Engineer: The target is a heat-shock protein from Aeromonadaceae, possibly just one domain of it, and the binder is a nanobody.

Target sequence: MKKSFAVLLTVLLAGCSAGEQQDSMSAGTEVMTVTVGPQQADCVGVGPMKCLVVDGQLFYDRISGFEFEPGYQQTLQIERRQRFTPDNAPADASLYQYRLLQVLGKQKVMP

Starting nanobody: QVQLQESGGGLVQPGGSLRLSCAASGRIPNILFASWFRQAPGKEREFVAVAQWSSGSTFYADSVQGRFTVSRDDAKNTVYLQMNSLKPEDTAVYYCAIVQQVSPLGAKEYWGQGTQVTVSA

This is the structural model for those sequences.
Amino acid sequence: MKKSFAVLLTVLLAGCSAGEQQDSMSAGTEVMTVTVGPQQADCVGVGPMKCLVVDGQLFYDRISGFEFEPGYQQTLQIERRQRFTPDNAPADASLYQYRLLQVLGKQKVMP
Amino acid sequence: QVQLQESGGGLVQPGGSLRLSCAASGRIPNILFASWFRQAPGKEREFVAVAQWSSGSTFYADSVQGRFTVSRDDAKNTVYLQMNSLKPEDTAVYYCAIVQQVSPLGAKEYWGQGTQVTVSA
Repeated sequence: MKKSFAVLLTVLLAGCSAGEQQDSMSAGTEVMTVTVGPQQADCVGVGPMKCLVVDGQLFYDRISGFEFEPGYQQTLQIERRQRFTPDNAPADASLYQYRLLQVLGKQKVMP
Repeated sequence: QVQLQESGGGLVQPGGSLRLSCAASGRIPNILFASWFRQAPGKEREFVAVAQWSSGSTFYADSVQGRFTVSRDDAKNTVYLQMNSLKPEDTAVYYCAIVQQVSPLGAKEYWGQGTQVTVSA
């Protein structure tokens, strides 16, 4: 009985590699690597707001846990989670949530 | 090559109403935002209204709050601006814009050609 608990704990550690459980719980979730540019830009077509530049494109959302720092290019690992479908979204909610997992690199950009 | 075209502009007396429409020449999947801007003679283009497509959540410039209403018709991929209690200060060319999600993180902007609104006694 007690030795079986130690074996179960080992199986639980091996379970960390069992992507099946993670995949089923993570439906609509994607992990990606992106580069955030050293300056924000005006969000085109949405009013008076600033956007991050992510992989050279205007990014119209935010990355939770990320701190933008002017003058630095940052390489990030992020998670995109689908919060809602168009059919079930609350009136003022984004369909997706973007979350910082880790900063992979940070480089000061000279003019 | 999808293009936006506004319509419904014209001449109206102060206190009057107009309804602008913005129609796309083709389908635009995955729209994030639809917006209205305007540009008066000799002035820079200014924000008027925006709607988040999926939720219908809206935001308005202070100068039009309570008088203008932005809406959409998903079936027609059409954006509307209902303009009530119009004032001479609302005289401008009105432009629609649509922001489309084109990749997991990327977006593309579409702009209309503009429609003239003139509010004059």

Where does it sit?

Analyst: Across several target strands and loops, including Val44 to Pro48, Leu58 to Tyr60 and Ala91 to Leu95, using all three CDRs and some framework. Numbering is sequential along each chain, without an antibody scheme. Nothing here is measured: every verdict on binding comes from the interface of a computed structure.

Engineer: Take the binder substitutions serine 54 to arginine, proline 104 to arginine and lysine 108 to glutamine. Ser54 contacts the target's Leu95, Pro104 meets its Met32 and Tyr98, and Lys108 has no lasting partner.

Analyst: This variant is predicted to bind more tightly and becomes the baseline. Arg54 lies against target Pro86, Arg104 keeps Met32 and forms a salt bridge with Glu30, and Gln108 stays free. The charge pairing may help, though its share is not isolated.

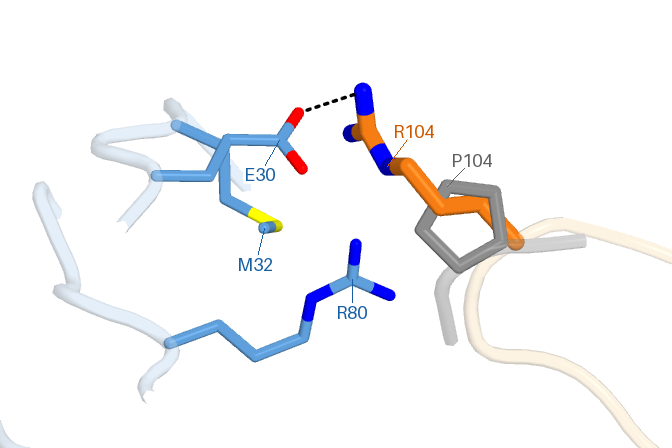
Proline 104 (gray) to arginine (orange), with target Glu30, Met32 and Arg80 in blue. Throughout, dashed lines are the polar contacts of just the one model drawn; only those that persist from model to model count as bonds in the text.

Engineer: What about threonine 58 to asparagine with valine 99 to tyrosine? Thr58 grazes target Ala91, while Val99 rests on Val44 and Tyr60.

Analyst: Predicted binding is greatly reduced, and no reliable pose emerges. A tyrosine ring may not fit the valine's space, but either substitution could be responsible.

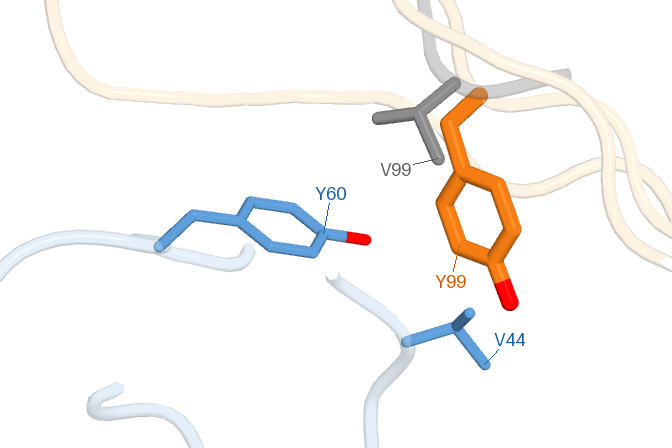
Valine 99 to tyrosine, with target Val44 and Tyr60.

Engineer: Consider leucine 32 to lysine, alanine 107 to serine and glutamate 109 to isoleucine. Leu32 has no steady contact. Ala107 touches target Tyr60 and pairs backbones with Leu58. Glu109 lies against Cys43, Val44, Leu58 and Tyr60, with hydrogen bonds to Val44 and Tyr60.

Analyst: The predicted effect is positive, so all three join the baseline. Lys32 reaches target Tyr60, Ser107 preserves the alanine's contacts, and Ile109 sits on Cys43 and Leu58. That greasy patch plausibly suits a hydrocarbon better than a carboxylate, even at the cost of hydrogen bonds.

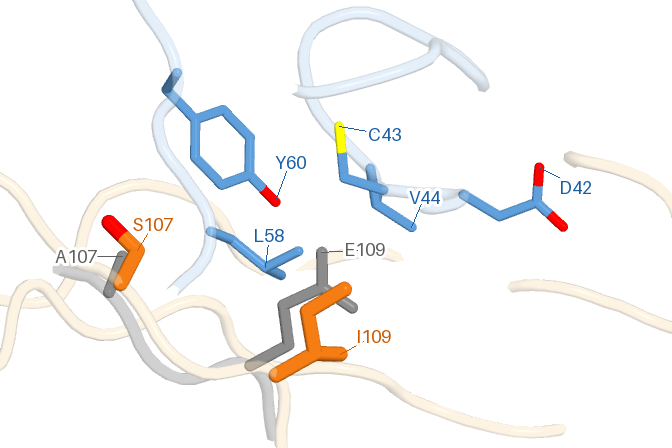
Glutamate 109 to isoleucine and alanine 107 to serine, with target Cys43, Val44, Leu58 and Tyr60.

Engineer: And glutamine 100 to glutamate with serine 103 to asparagine? Gln100 has no regular partner, and Ser103 hydrogen-bonds to target Gln57.

Analyst: That is a poorer predicted binder. Asn103 keeps the bond and Glu100 remains unengaged, so the contacts leave the decline unexplained.

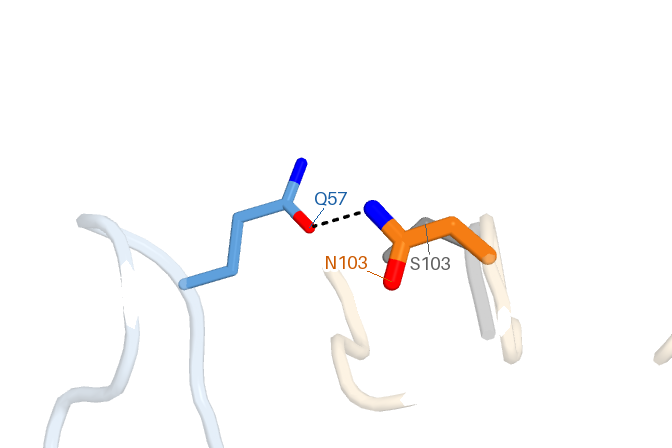
Serine 103 to asparagine, with target Gln57.

Engineer: Take arginine 104 to glycine and serine 107 to alanine. Arg104 pairs with target Glu30, near the like-charged Arg80. Ser107 meets Leu58 and Tyr60.

Analyst: It is predicted to bind far more weakly, with no dependable placement. Earlier baselines accommodate Ala107, so suspicion falls on glycine, which removes the salt bridge and may loosen CDR3.

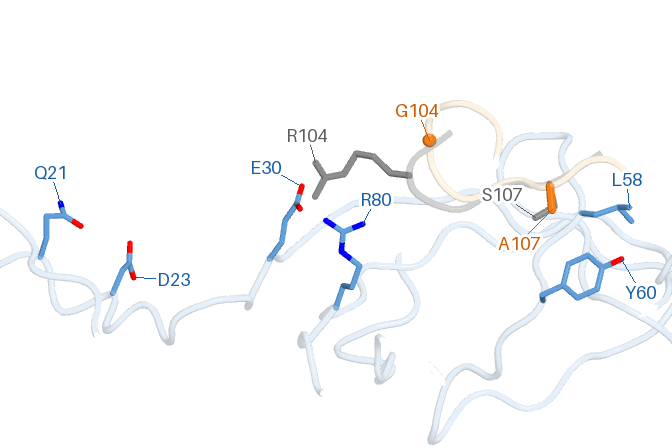
Serine 107 to alanine and arginine 104 to glycine, with target Glu30, Leu58, Tyr60 and Arg80.

Engineer: Suppose those positions change by arginine 104 to proline and serine 107 to alanine, alongside leucine 105 to isoleucine. Leu105 nestles among the target's Met32, Phe59 and Tyr98.

Analyst: Predicted binding is reduced. Pro104 hydrogen-bonds to target Tyr98 through its backbone, Ile105 keeps the leucine's partners and adds Val54, and Ala107 retains its contacts. The missing Glu30 salt bridge is a plausible cost, as is isoleucine's different shape.

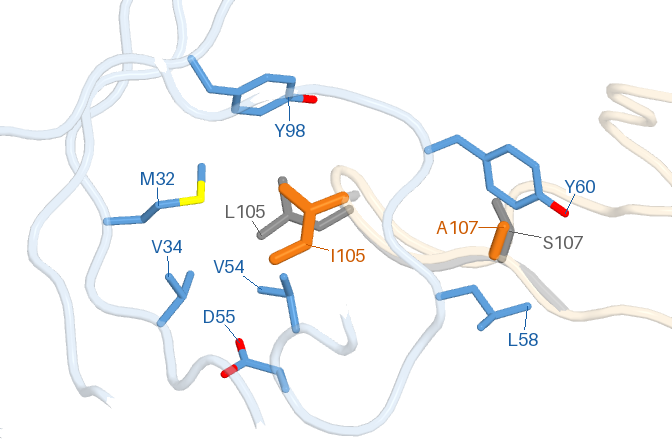
Leucine 105 to isoleucine and serine 107 to alanine, with target Met32, Val54, Leu58, Tyr60 and Tyr98.

Engineer: How about serine 35 to glutamate, serine 57 to phenylalanine and serine 107 to glutamate? Ser35 brushes target Val44 and Gly45, Ser57 skims Ala91 and Asp92, and Ser107 sits against Leu58 and Tyr60.

Analyst: The predicted effect is strongly negative, and the pose is too uncertain to read. Placing two carboxylates beside largely nonpolar surfaces may be costly, though Phe57 could also contribute.

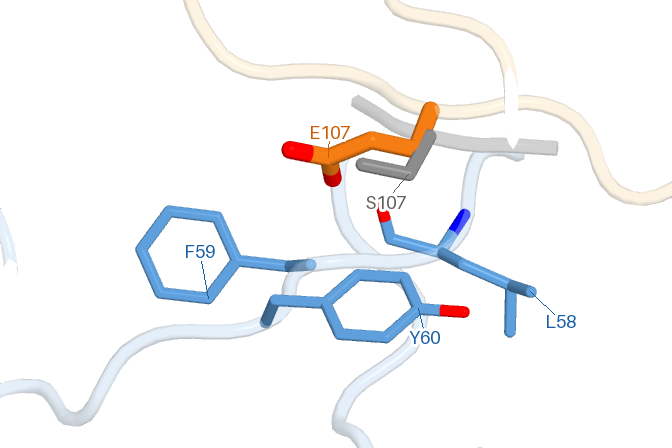
Serine 107 to glutamate, with target Leu58, Phe59 and Tyr60.

Engineer: Now phenylalanine 33 to serine and glutamine 52 to phenylalanine. Phe33 lies on target Gly45 and Tyr60, and Gln52 on Val46.

Analyst: This is a much better predicted binder, and both substitutions enter the baseline. Ser33 has no steady contact, while Phe52 spans target Val46 and Asp92. The binder's Phe47 also gains Val46, and Ser55 bonds to the Ala91 backbone. Perhaps one ring covers Val46 better while removing the other lets the loops settle.

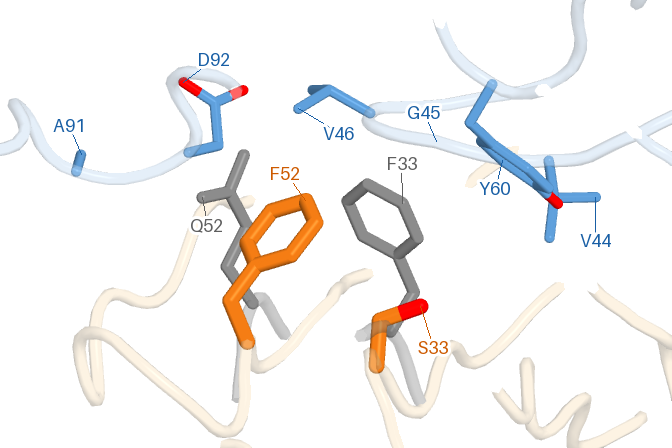
Glutamine 52 to phenylalanine and phenylalanine 33 to serine, with target Gly45, Val46, Tyr60 and Asp92.

Engineer: What of serine 55 to leucine, valine 99 to threonine and arginine 104 to tyrosine? They currently hold target Ala91, Tyr60 and Glu30, respectively.

Analyst: Predicted binding is sharply reduced. Leu55 touches Ala91 but loses the hydrogen bond. Thr99 bonds to Tyr60, and Tyr104 to Glu30 and Arg80, while the binder's Val50 leaves Val46. The new polar contacts apparently cannot replace the lost interactions, including the salt bridge.

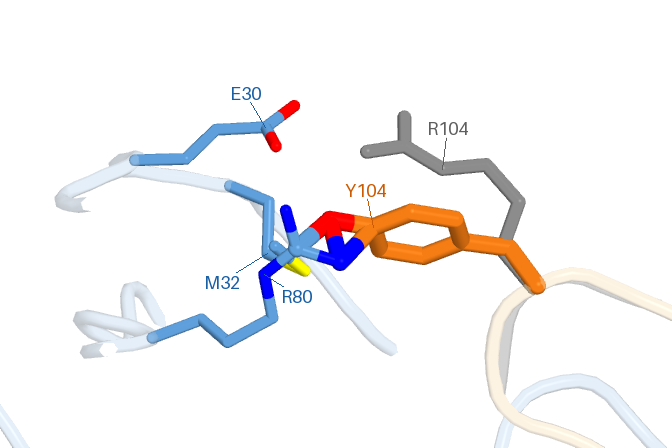
Arginine 104 to tyrosine, with target Glu30, Met32 and Arg80.

Engineer: Consider phenylalanine 59 to lysine, valine 99 to alanine and leucine 105 to histidine. The binder's Phe59 covers target Val46, Val99 touches Tyr60, and Leu105 occupies the Met32 pocket.

Analyst: The variant is predicted to bind much more weakly. Lys59 still reaches Val46, but Ala99 only grazes Val44 and Tyr60. His105 loses Met32, touching target Val54, Phe59 and Tyr98 and bonding to Asp55. Poorer hydrophobic packing is a likely cause.

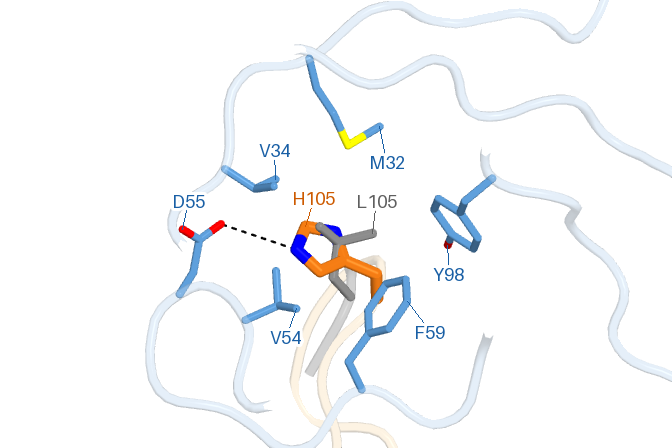
Leucine 105 to histidine, with target Met32, Val54, Asp55, Phe59 and Tyr98.

Engineer: And serine 55 to lysine, phenylalanine 59 to methionine and leucine 105 to serine? The originals engage target Ala91, Val46 and the Met32 pocket, respectively.

Analyst: A far poorer predicted binder results, with no trustworthy pose. Small, polar serine would probably leave the pocket underfilled, although the other substitutions may matter too.

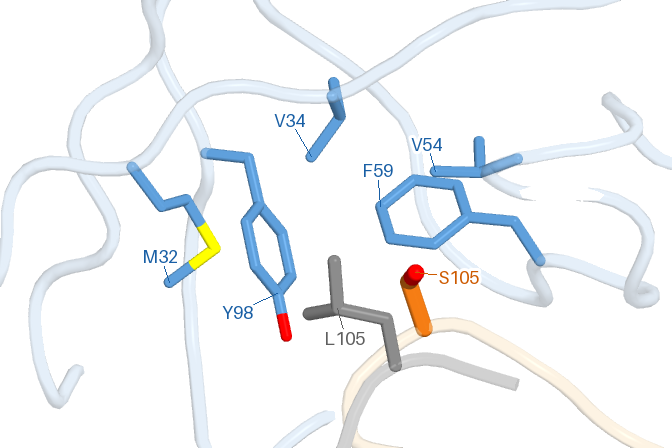
Leucine 105 to serine, with the variant laid onto the earlier pose beside target Met32, Phe59 and Tyr98.

Engineer: Take phenylalanine 59 to glutamine, valine 99 to isoleucine and serine 103 to alanine. Their present target partners are Val46, Tyr60 and Gln57.

Analyst: The predicted effect is heavily negative, and the binder finds no convincing position. Alanine lacks the hydroxyl for bonding to Gln57, glutamine is a polar cover for Val46, and isoleucine adds bulk. Any of these might contribute.

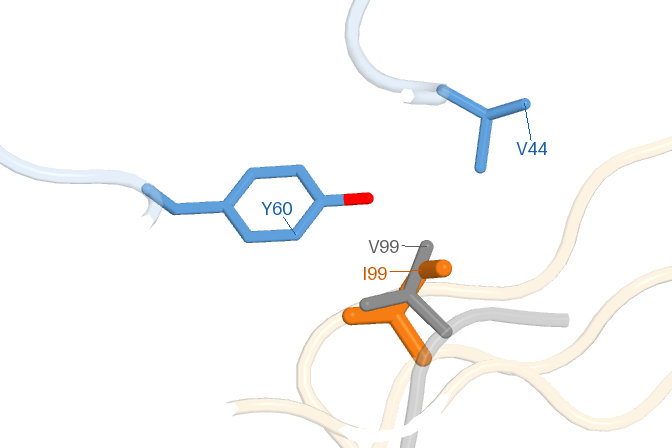
Valine 99 to isoleucine, with target Val44 and Tyr60.

Engineer: What about phenylalanine 52 to tyrosine with arginine 104 to aspartate? Phe52 touches target Val46 and Asp92, and Arg104 pairs with Glu30.

Analyst: It is predicted to bind more weakly. Tyr52 keeps Asp92, but both it and the binder's Val50 lose Val46. Asp104 forms a salt bridge with target Arg80 instead. Switching charge partners may be an unequal trade, or uncovering Val46 may be the cost.

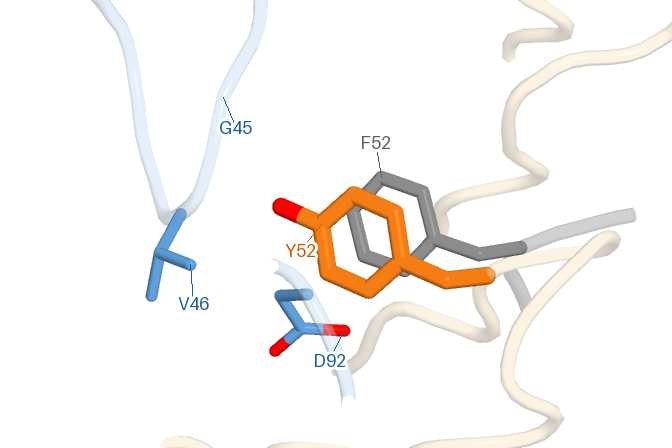
Phenylalanine 52 to tyrosine, with target Gly45, Val46 and Asp92.

Engineer: Consider serine 57 to arginine, glycine 106 to threonine and serine 107 to arginine. Ser57 touches target Ala91, Gly106 skims Gln57 and Leu58, and Ser107 pairs backbones with Leu58.

Analyst: Predicted binding is greatly reduced. The pose shifts, none of the new residues holds a steady contact, and Arg54 loses target Ala91, Ala93 and Leu95. The added bulk may prevent the close approach that backbone pairing needs.

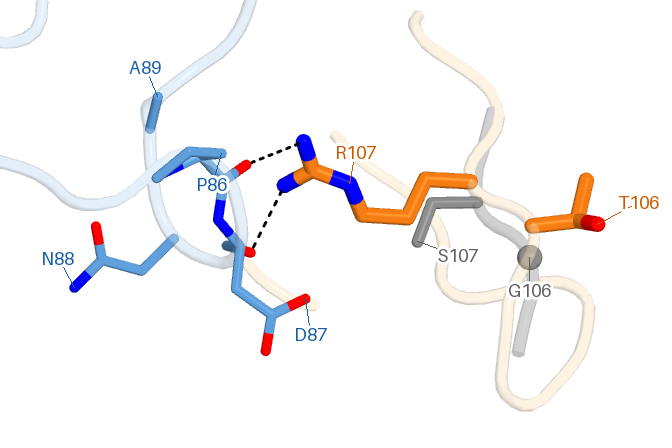
Serine 107 to arginine and glycine 106 to threonine, with the old binder laid onto the new pose and target Pro86, Asp87, Asn88 and Ala89 drawn.

Engineer: How about arginine 54 to histidine, valine 102 to glutamate and arginine 104 to leucine? Arg54 touches target Pro86 and Leu95 and bonds to the Ala91 and Ala93 backbones. Val102 rests on Gln57, and Arg104 pairs with Glu30.

Analyst: That makes a much poorer predicted binder. His54 retains only Pro86, Glu102 bonds to Gln57, and Leu104 just grazes Arg80. Losing the reach and polar contacts of both arginines probably outweighs the new bond.

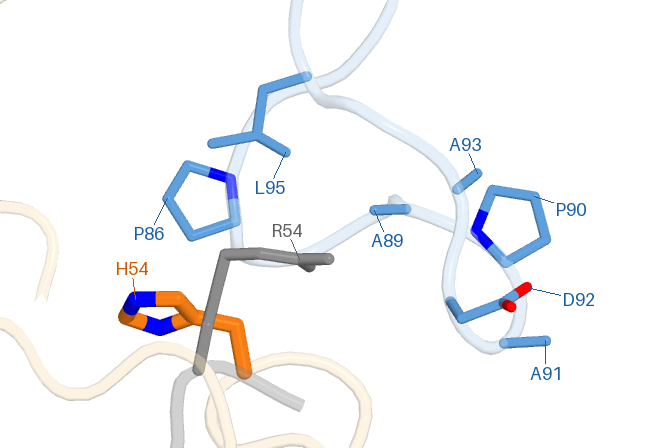
Arginine 54 to histidine, with target Pro86, Ala91, Ala93 and Leu95.

Engineer: And serine 35 to tyrosine, phenylalanine 59 to tyrosine and serine 107 to valine? Ser35 brushes target Val44 and Gly45, the binder's Phe59 covers Val46, and Ser107 meets Leu58 and Tyr60.

Analyst: Predicted binding is essentially unchanged, so the baseline stays. Tyr35 lies on Val44 and Gly45, and Val107 keeps the backbone bond while adding packing against Leu58. However, Tyr59 leaves Val46, and the binder's Phe37 and Phe47 lose contacts around Gly47. Gains and losses may cancel.

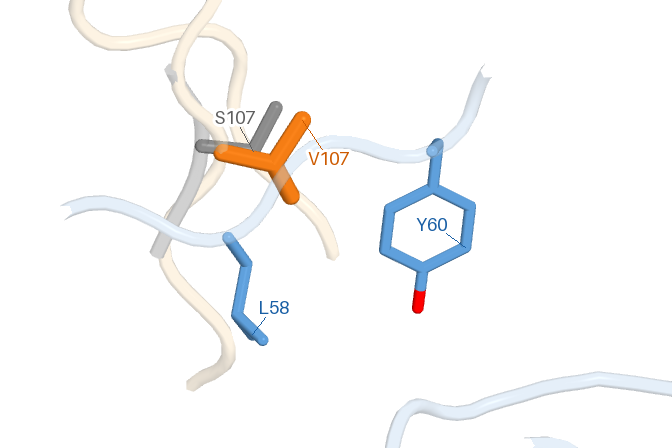
Serine 107 to valine, with target Leu58 and Tyr60.

Engineer: Which design comes out best?

Analyst: The baseline carrying Lys32, Ser33, Phe52, Arg54, Arg104, Ser107, Gln108 and Ile109. It is predicted to bind far more tightly than the start, with a confidently modelled interface.

Its sequence is: QVQLQESGGGLVQPGGSLRLSCAASGRIPNIKSASWFRQAPGKEREFVAVAFWRSGSTFYADSVQGRFTVSRDDAKNTVYLQMNSLKPEDTAVYYCAIVQQVSRLGSQIYWGQGTQVTVSA

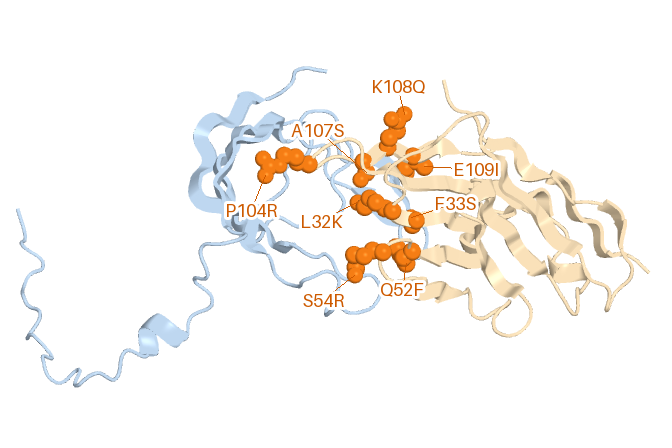
The final complex, with the target pale blue, the binder pale orange and side chains differing from the start as orange spheres.

Engineer: What does this target want from a binder?

Analyst: The predictions favor hydrophobic cover for the target's Val44 to Pro48 stretch, supplied by Phe37, Phe47, Val50, Phe52, Phe59 and Trp111. In CDR3, they favor Leu105 in the Met32 pocket, Val99 against Tyr60, Ile109 on Cys43 and Leu58, and a compact, uncharged residue at 107 pairing backbones with Leu58. Polar anchors surround these: Arg104 for target Glu30, Ser103 for Gln57, and Arg54 and Ser55 for the backbone around Ala91.

They disfavor polar replacements for Leu105, long charged side chains at 107, uncovering target Val46 and giving up either arginine. Every substitution comes with others, so these preferences are inferences from combinations.